Fitting an antibody to 7,8-dihydroneopterin aldolase

How does a protein grip a surface where opposite charges sit side by side, with only small greasy patches among them? That is the problem posed by this site on bacterial 7,8-dihydroneopterin aldolase, where strands carrying arginines and acids run between loops and helices. No assay stands behind what follows: the structures and every effect on binding are computed.

Here is the target: MPRDLVRLKNMLFHAHHGYWDEERRVGQRFEVDVELFLDVKKAAASDHIRDTIDLYKVYQSVERVVTRKQFKLVETLAEAIAATLLKKFPITEVNVCVRKPNSPVPGICDGIEVEIYRDKAGDAR

Our starting binder is an antibody Fv: VH: EVQLVESGGGLVQPGGSLRLSCAASGFTYSTAYMHWVRQAPGKGLEWVASIITNNGSTYYADSVKGRFTISADTSKNTAYLQMNSLRAEDTAVYYCARYEYRRRGKLSSYWGQGTLVTVSS VL: DIQMTQSPSSLSASVGDRVTITCRASQSIYNGLAWYQQKPGKAPKLLIYSASKLQSGVPSRFSGSRSGTDFTLTISSLQPEDFATYYCQQDLSPYLTFGQGTKVEIK

A model of the two together, with the target as the first chain:
């Protein structure tokens, strides 16, 4: 299992996910990290763009899921991102972290964060 | 180290047009919200319009919808406010502001010096 | 649309006083609130973001708090340089909305 990864850090989106109607109507900022696990040796040896992942397309795929869909749960958003990346890119594993820095949770905290790990064995359909 | 410089203000007759510019420099974080905020003489701050620089999404206050257009040229690091059909109540100092949101909602806000727009006969 | 109701519109206080300014959102904005200080002829300066987090370089006498849709800026011991107008501002959404402002005058 390769431990090499490519990471996109803190992609920022305004989106309308949330359990409460008011939350979905107004929207808020969502922060997304993705880690794509792949064997970088192949791309390094060939120095060909075909042997690596187009990170701009990764960003666009994440953006599309986050901004064009609307989910009640952050867990569901994280799952949708992971599933999309595993389907569209030649990777075996992905780590997805989604943050809501403006938390609806009562009390004082730095927001809500969901982190999931998925591989193709779990998403092989 | 982030610097914002507004320009394009001046005197204009009602019904006229002006284009404001906001040149930004010194930033290392490419994704930002750019805002225009105005302040009429002796009055409070009033948000006018916003643009998200990476995808071009725009937002407008009701008082300016249909008359004002915000845009950005990312190659020049400049935001613009096209103001059409100007009215006396649009008279204000217009500030450009750059909001950079970092991990966990940390905000850095940067403001220009303001440019005066006067709409009078 | 989200509206921010700020009070009082002005106040006078002595150096050393505890000053409290309040702001109420017309709907839940969670922690999406900032406090600004503006001195005459100057652009606004960010004091507090995310309702309660102090911006770097801002004196610790400034603090912010939230209870539901009610937000409070507190100056624990007013200083001569704190003469200014203060604004709350929601930034949960890109439709930034400012409170009406509070002018703080020092006797």
């Amino acid at each position: 299992m390769p431990r090499d990864l490519v990471r996109l850090k803190n992609m920022l989106f305004h989106a309308h996910h949330g359990y409460w109607d008011e939350e979905r109507r107004v929207g808020q900022r969502f922060e997304v990290d993705v880690e794509l696990f792949l064997d970088v040796k192949k791309a390094a040896a060939s120095d060909h763009i075909r042997d690596t992942i187009d990170l701009y397309k990764v960003y666009q795929s994440v953006e599309r899921v986050v901004t064009r869909k609307q989910f009640k749960l952050v867990e569901t958003l994280a799952e949708a991102i992971a599933a999309t990346l595993l389907k569209k890119f030649p990777i075996t594993e992905v780590n997805v972290c989604v943050r809501k820095p403006n938390s609806p949770v009562p009390g004082i905290c730095d927001g809500i964060e969901v982190e999931i790990y998925r591989d193709k064995a779990g998403d092989a359909r | 180290e982030v610097q914002l410089v507004e320009s394009g203000g001046g005197l204009v007759q009602p019904g006229g047009s002006l284009r404001l510019s906001c040149a930004a420099s010194g930033f290392t974080y490419s994704t930002a919200y750019m805002h225009w905020v105005r302040q009429a003489p002796g009055k409070g701050l009033e948000w006018v319009a916003s643009i998200i620089t990476n995808n071009g999404s725009t937002y407008y206050a009701d008082s300016v919808k249909g008359r004002f257009t915000i845009s950005a040229d990312t190659s020049k690091n400049t935001a613009y406010l096209q103001m059409n059909s100007l009215r006396a109540e649009d008279t204000a100092v217009y500030y450009c502001a750059r909001y950079e949101y970092r991990r966990r909602g940390k905000l850095s806000s940067y403001w220009g010096q303001g440019t005066l727009v006067t709409v009078s006969s | 649309d989200i509206q921010m109701t700020q009070s009082p519109s002005s106040l006078s206080a002595s150096v050393g006083d505890r000053v409290t300014i309040t702001c109420r959102a017309s709907q839940s904005i969670y922690n999406g609130l900032a406090w600004y200080q503006q001195k005459p002829g100057k652009a606004p300066k960010l004091l507090i973001y995310s309702a309660s987090k102090l911006q770097s370089g801002v004196p610790s006498r400034f603090s912010g708090s939230r209870s539901g849709t009610d937000f409070t800026l507190t100056i624990s011991s007013l200083q001569p340089e704190d003469f200014a107008t203060y604004y709350c501002q929601q930034d949960l959404s890109p439709y930034l909305t400012f409170g009406q402002g509070t002018k703080v005058e020092i006797k």

Heavy-chain residues carry the prefix H:, light-chain residues L:, and target residues no prefix. Numbering runs sequentially along each chain rather than by an antibody scheme. Each mutant is made from the best design so far and compared with it.

We begin with H:I52F, and the predicted outlook for binding is positive. The isoleucine in CDR-H2 only grazes H14, whereas phenylalanine packs against L12 on a target strand, plausibly covering more hydrophobic surface. Other contacts shift too: H:N55 gains a hydrogen bond to E63 and L:N31 a backbone bond to N102, while H:Y33 leaves R29, H:N54 leaves Y59 and L:Y30 leaves P104. We keep the swap.

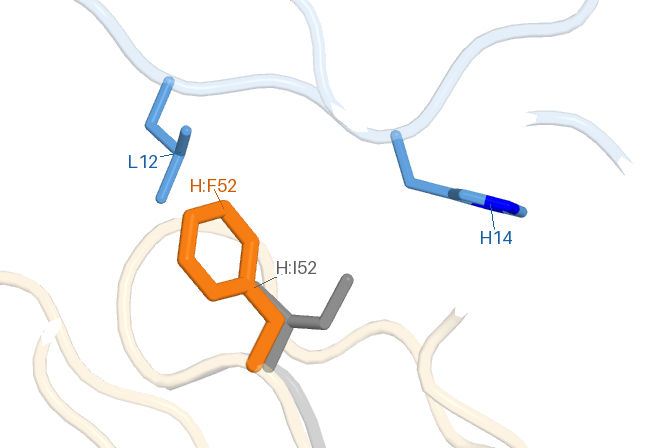
H:I52F beside L12 and H14, with the old side chain gray, the new one orange and target residues blue. Each close-up shows one of several predicted models, with close polar atoms joined by dashes; the text goes by what most predictions agree on, which may be fewer bonds.

For L:G32A, predicted binding holds steady. Alanine's methyl group turns a glancing touch on N102 into packing, but this CDR-L1 loop loses backbone hydrogen bonds from L:N31 to N102 and from L:S28 to E22. Gains and losses may cancel, and glycine stays.

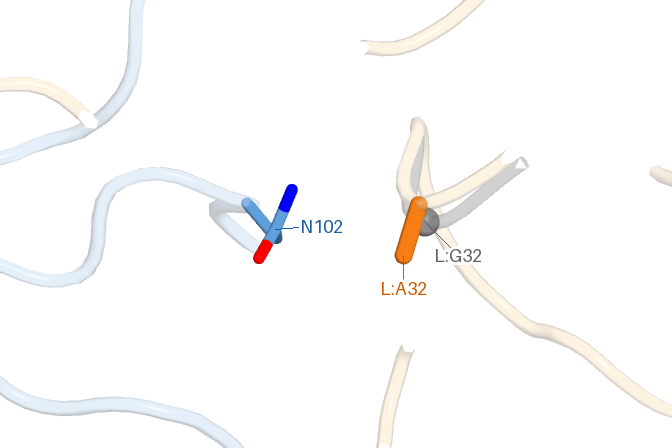
L:G32A beside N102.

The H:T31N variant is expected to gain affinity. Threonine in CDR-H1 packs on L12; asparagine preserves that packing and adds a hydrogen bond to the backbone of N10. Its amide seems well suited to a spot where a polar loop adjoins a greasy side chain. We carry it forward.

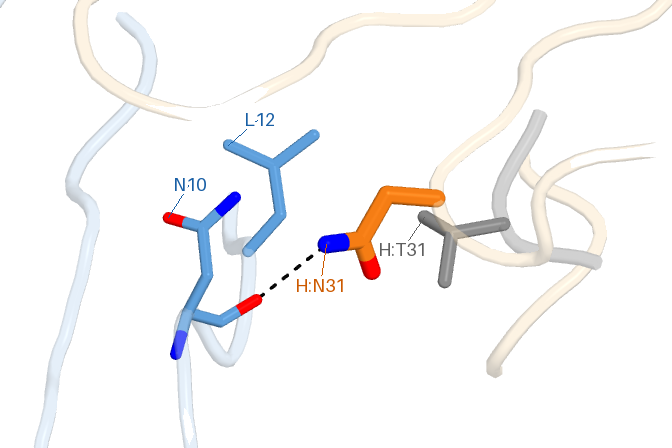
H:T31N with N10 and L12.

The binder bearing H:Y29G is predicted to perform like the best design so far. This CDR-H1 tyrosine hydrogen-bonds to N10, and glycine makes no lasting contact. Apparently that bond is dispensable, perhaps because water can replace it. With nothing gained, tyrosine remains.

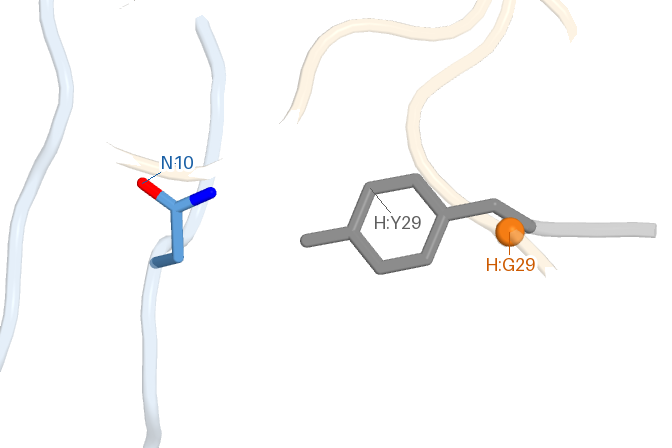
H:Y29G near N10.

According to the model, L:N31S probably leaves affinity unchanged. Asparagine makes a backbone-to-backbone hydrogen bond with N102 and packs on N102 and P104. Serine loses the packing but still hydrogen-bonds to N102, which may be enough. We keep asparagine.

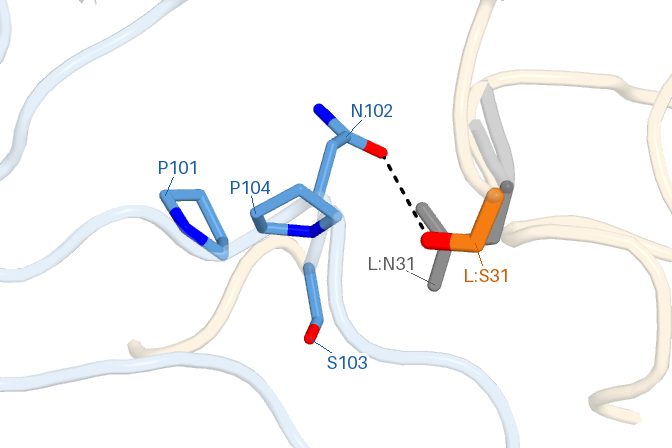
L:N31S against the target loop from P101 to P104.

With L:Y30L, the computed outlook is neutral. Tyrosine in CDR-L1 lies against E23 and S103, while leucine lies against N102. One patch of packing replaces another, suggesting that an aromatic ring is optional here. The swap is set aside.

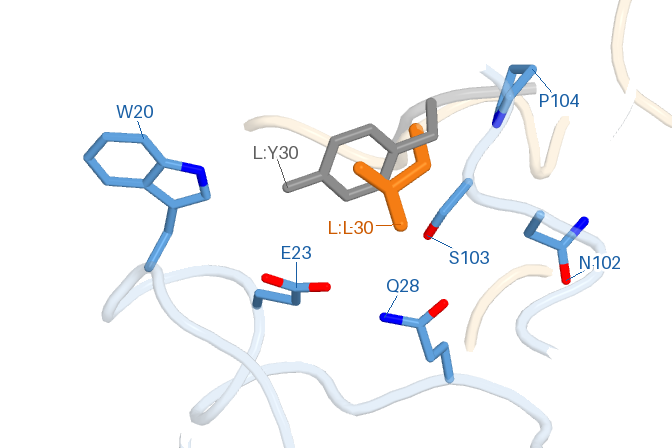
L:Y30L among E23, N102 and S103.

For H:N31S + H:R104G + H:K106R + L:S93T, modelled binding is steady. H:S31 gives up the bond to N10 and most of the contact with L12. In CDR-H3, H:G104 loses the salt bridge to E113 and the packing on R99, yet retains the backbone hydrogen bond to E31, which needs no side chain. Neither residue at H:106 holds a contact. Meanwhile L:T93 packs on H14 and V26, which serine only brushes. That gain might offset the losses, but we cannot separate the effects, and none of these swaps is kept.

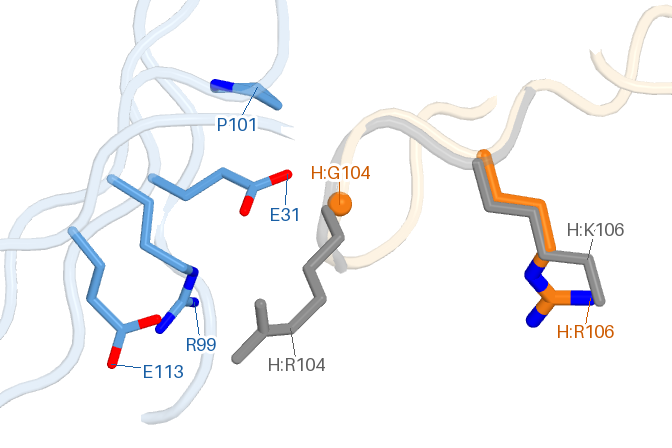
H:R104G and H:K106R with E31, R99 and E113.

The L:N31H variant should, by prediction, keep the same affinity. Histidine gives up the backbone bond and packing of asparagine, merely skimming N102, S103, V105 and G107, and H:R103 loses its salt bridge to D33. The contacts don't explain why this costs so little. Asparagine stays.

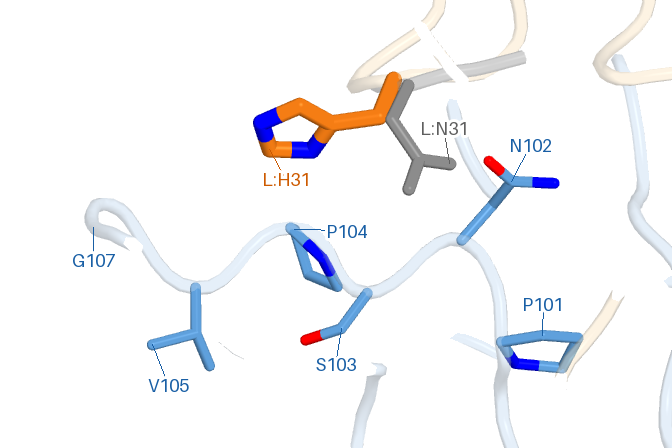
L:N31H along the target stretch from P101 to G107.

The binder bearing H:Y101R + H:R104H + L:K53W + L:L92G is predicted to fall far below the best design so far. The model cannot place it reliably, so we can only say what is removed. H:Y101 packs on L12 and R29 and hydrogen-bonds to R29; H:R104 pairs with E113; L:K53 lightly touches D110; and L:L92 packs on V26, Q28 and N102. Putting an arginine next to R29 could be repulsive, and glycine at L:92 could leave a gap, but no single swap can be blamed. We discard the set.

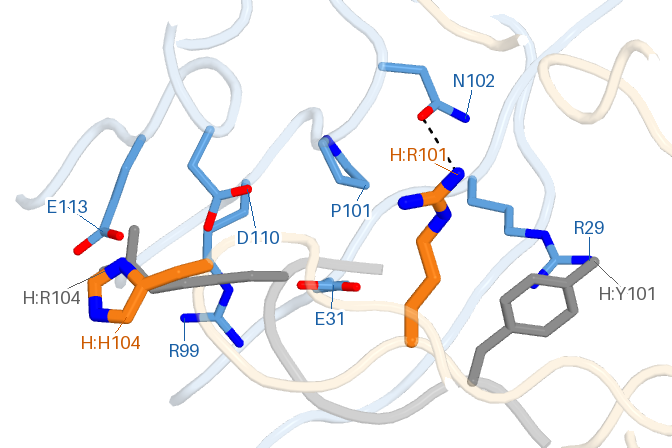
H:Y101R and H:R104H with R29, E31, R99 and E113.

According to the model, H:R102K + H:S108N + L:S93T + L:Y95W probably boosts affinity. The heavy-chain swaps change little we can see: either residue at H:102 just grazes N10 and E31, and H:108 stays out of contact. In CDR-L3, threonine again firms up the touch on H14 and V26, and tryptophan just reaches those same residues, where tyrosine had no stable contact. L:S28 loses its backbone bond to E22. Better coverage of H14 and V26 is a reasonable explanation, though the credit belongs to the group. All four go forward.

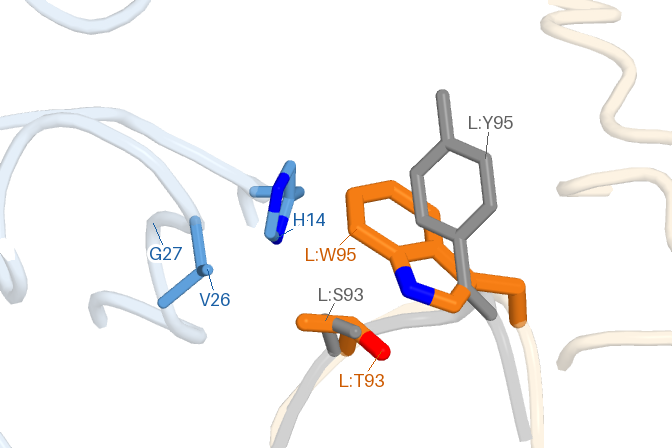
L:S93T and L:Y95W near H14, V26 and G27.

For L:D91M, the predicted outlook is strongly negative. This CDR-L3 aspartate holds R29 through both a salt bridge and a backbone hydrogen bond. With methionine, which cannot balance the arginine's charge, no dependable binding arrangement emerges. Since this is a lone swap, it is good evidence that the charge pair anchors the modelled interface. Aspartate stays.

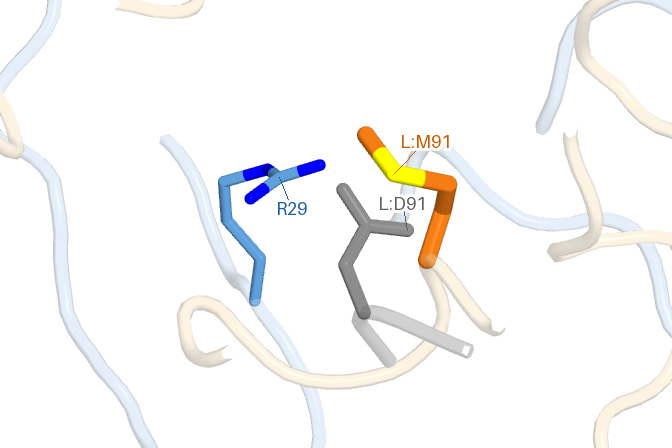
L:D91M with R29.

For H:N55D + H:G105E + L:P94I + L:W95Y, predicted binding is far lower, and the complex is too uncertain to read new contacts. Beforehand, H:N55 hydrogen-bonds to E63 and the backbone of H:G105 to E31, so both new acids would face target acids. Repulsion is a plausible cause. But the mutant also replaces the proline that packs on H14 and the tryptophan that skims H14 and V26, so the blame is unresolved. We drop all four.

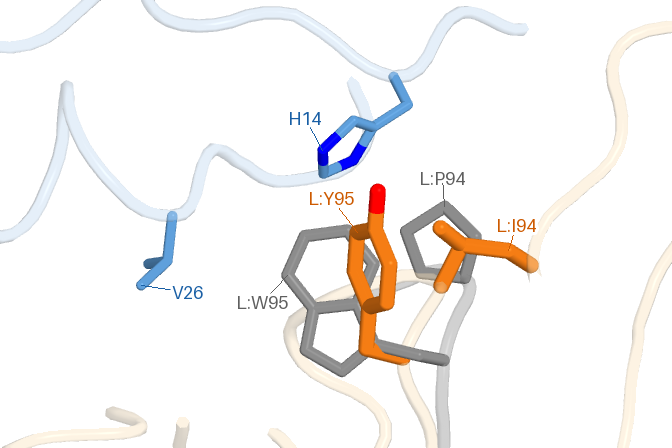
L:P94I and L:W95Y near H14 and V26, with the variant laid onto the earlier design's pose.

The H:Y33Q variant is expected to lose a great deal of affinity. That is striking, because this CDR-H1 tyrosine only brushes H14, and glutamine only brushes R29. Look at the neighbours, though. H:Y29 and H:N31 both lose their bonds to N10, and H:F52 comes off L12, while H:N54 regains Y59. The ring may be a brace that positions the surrounding residues. We retain it.

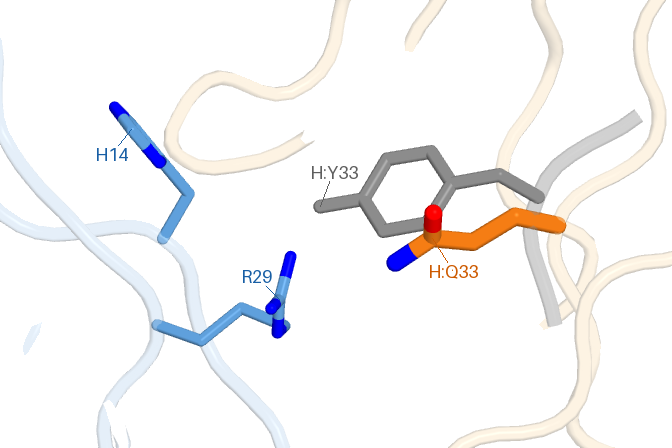
H:Y33Q with H14 and R29.

The binder bearing L:Y30E is computed to match the best design so far. Glutamate still packs on N102 and S103, but replaces tyrosine's packing on E23 with a close approach of like charges. New hydrogen bonds from L:S28 to E22 and from L:N31 to N102 may compensate. Tyrosine stays, although the position looks permissive.

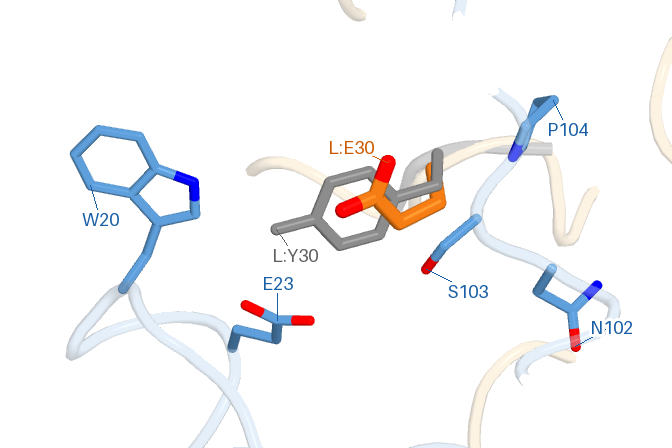
L:Y30E among E23, N102 and S103.

According to the model, H:Y29R + H:F52N + H:K102R + H:R104G probably lowers affinity sharply. H:R29 loses the bond to N10, H:N52 loses the packing on L12, and H:R102 remains marginal. H:G104 keeps its backbone bond to E31 but loses E113, which H:R103 picks up; H:N54 also bonds to Y59. We have seen glycine tolerated at H:29 and, alongside other swaps, at H:104. That makes the missing phenylalanine a leading suspect, though this mutant does not isolate it. The set is rejected.

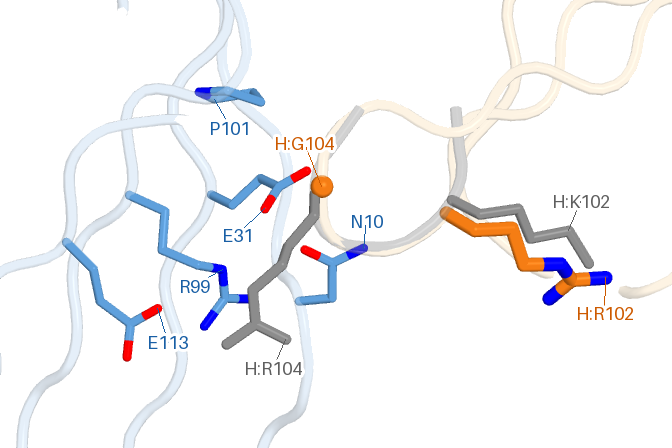
H:R104G and H:K102R with N10, E31, R99 and E113.

With L:L92F, the predicted outlook is negative. Leucine in CDR-L3 packs on Q28 and N102, and phenylalanine keeps both while adding V26. So the contacts alone don't account for the decline; perhaps the larger, rigid ring fits awkwardly. Leucine stays.

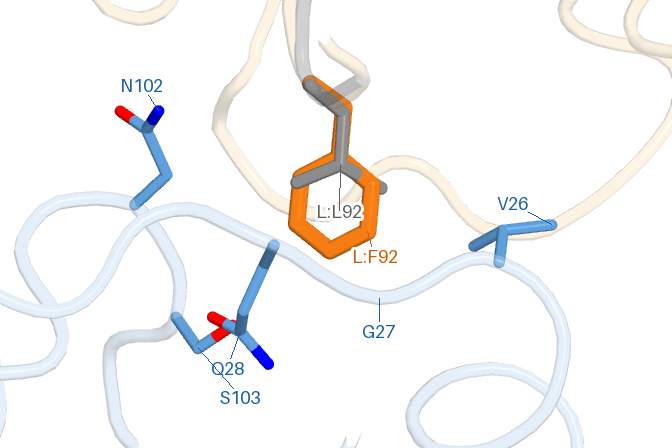
L:L92F among V26, Q28 and N102.

The best design overall therefore carries H:T31N + H:I52F + H:R102K + H:S108N + L:S93T + L:Y95W. It is predicted to bind far better than the start, with a confidently modelled interface.

Here is its sequence: VH: EVQLVESGGGLVQPGGSLRLSCAASGFTYSNAYMHWVRQAPGKGLEWVASIFTNNGSTYYADSVKGRFTISADTSKNTAYLQMNSLRAEDTAVYYCARYEYKRRGKLNSYWGQGTLVTVSS VL: DIQMTQSPSSLSASVGDRVTITCRASQSIYNGLAWYQQKPGKAPKLLIYSASKLQSGVPSRFSGSRSGTDFTLTISSLQPEDFATYYCQQDLTPWLTFGQGTKVEIK

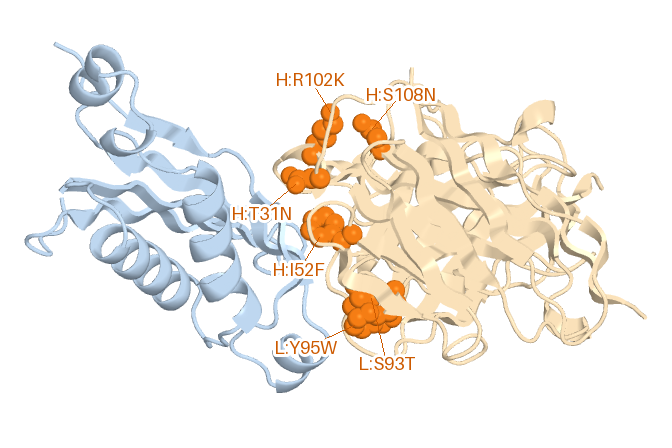
The whole final complex, with the target pale blue, the binder pale orange and side chains that differ from the start as orange spheres.

So what does this target want? The predictions favor an aspartate at L:91 to pair with R29, a phenylalanine at H:52 to cover L12, and an asparagine at H:31 to reach the backbone of N10. They favor tyrosine at H:33, apparently as a support, and leucine over phenylalanine at L:92.

Less certainly, because these positions changed only in groups, they favor H:Y101 across L12 and R29, H:N55 opposite E63, and L:T93, L:P94 and L:W95 around H14 and V26. The backbone of H:104 and H:105 holds E31, while the salt bridge from H:R104 to E113 appears negotiable. Light-chain positions 30 to 32 accept the alternatives tried, without predicted gain.

Avoid removing the charge partner of R29 or the aromatic rings at H:33 and H:52, and be wary of placing a positive charge beside R29 or acids beside E31 and E63. Above all, an added contact need not improve predicted binding, and a residue that hardly meets the target may still hold the interface together.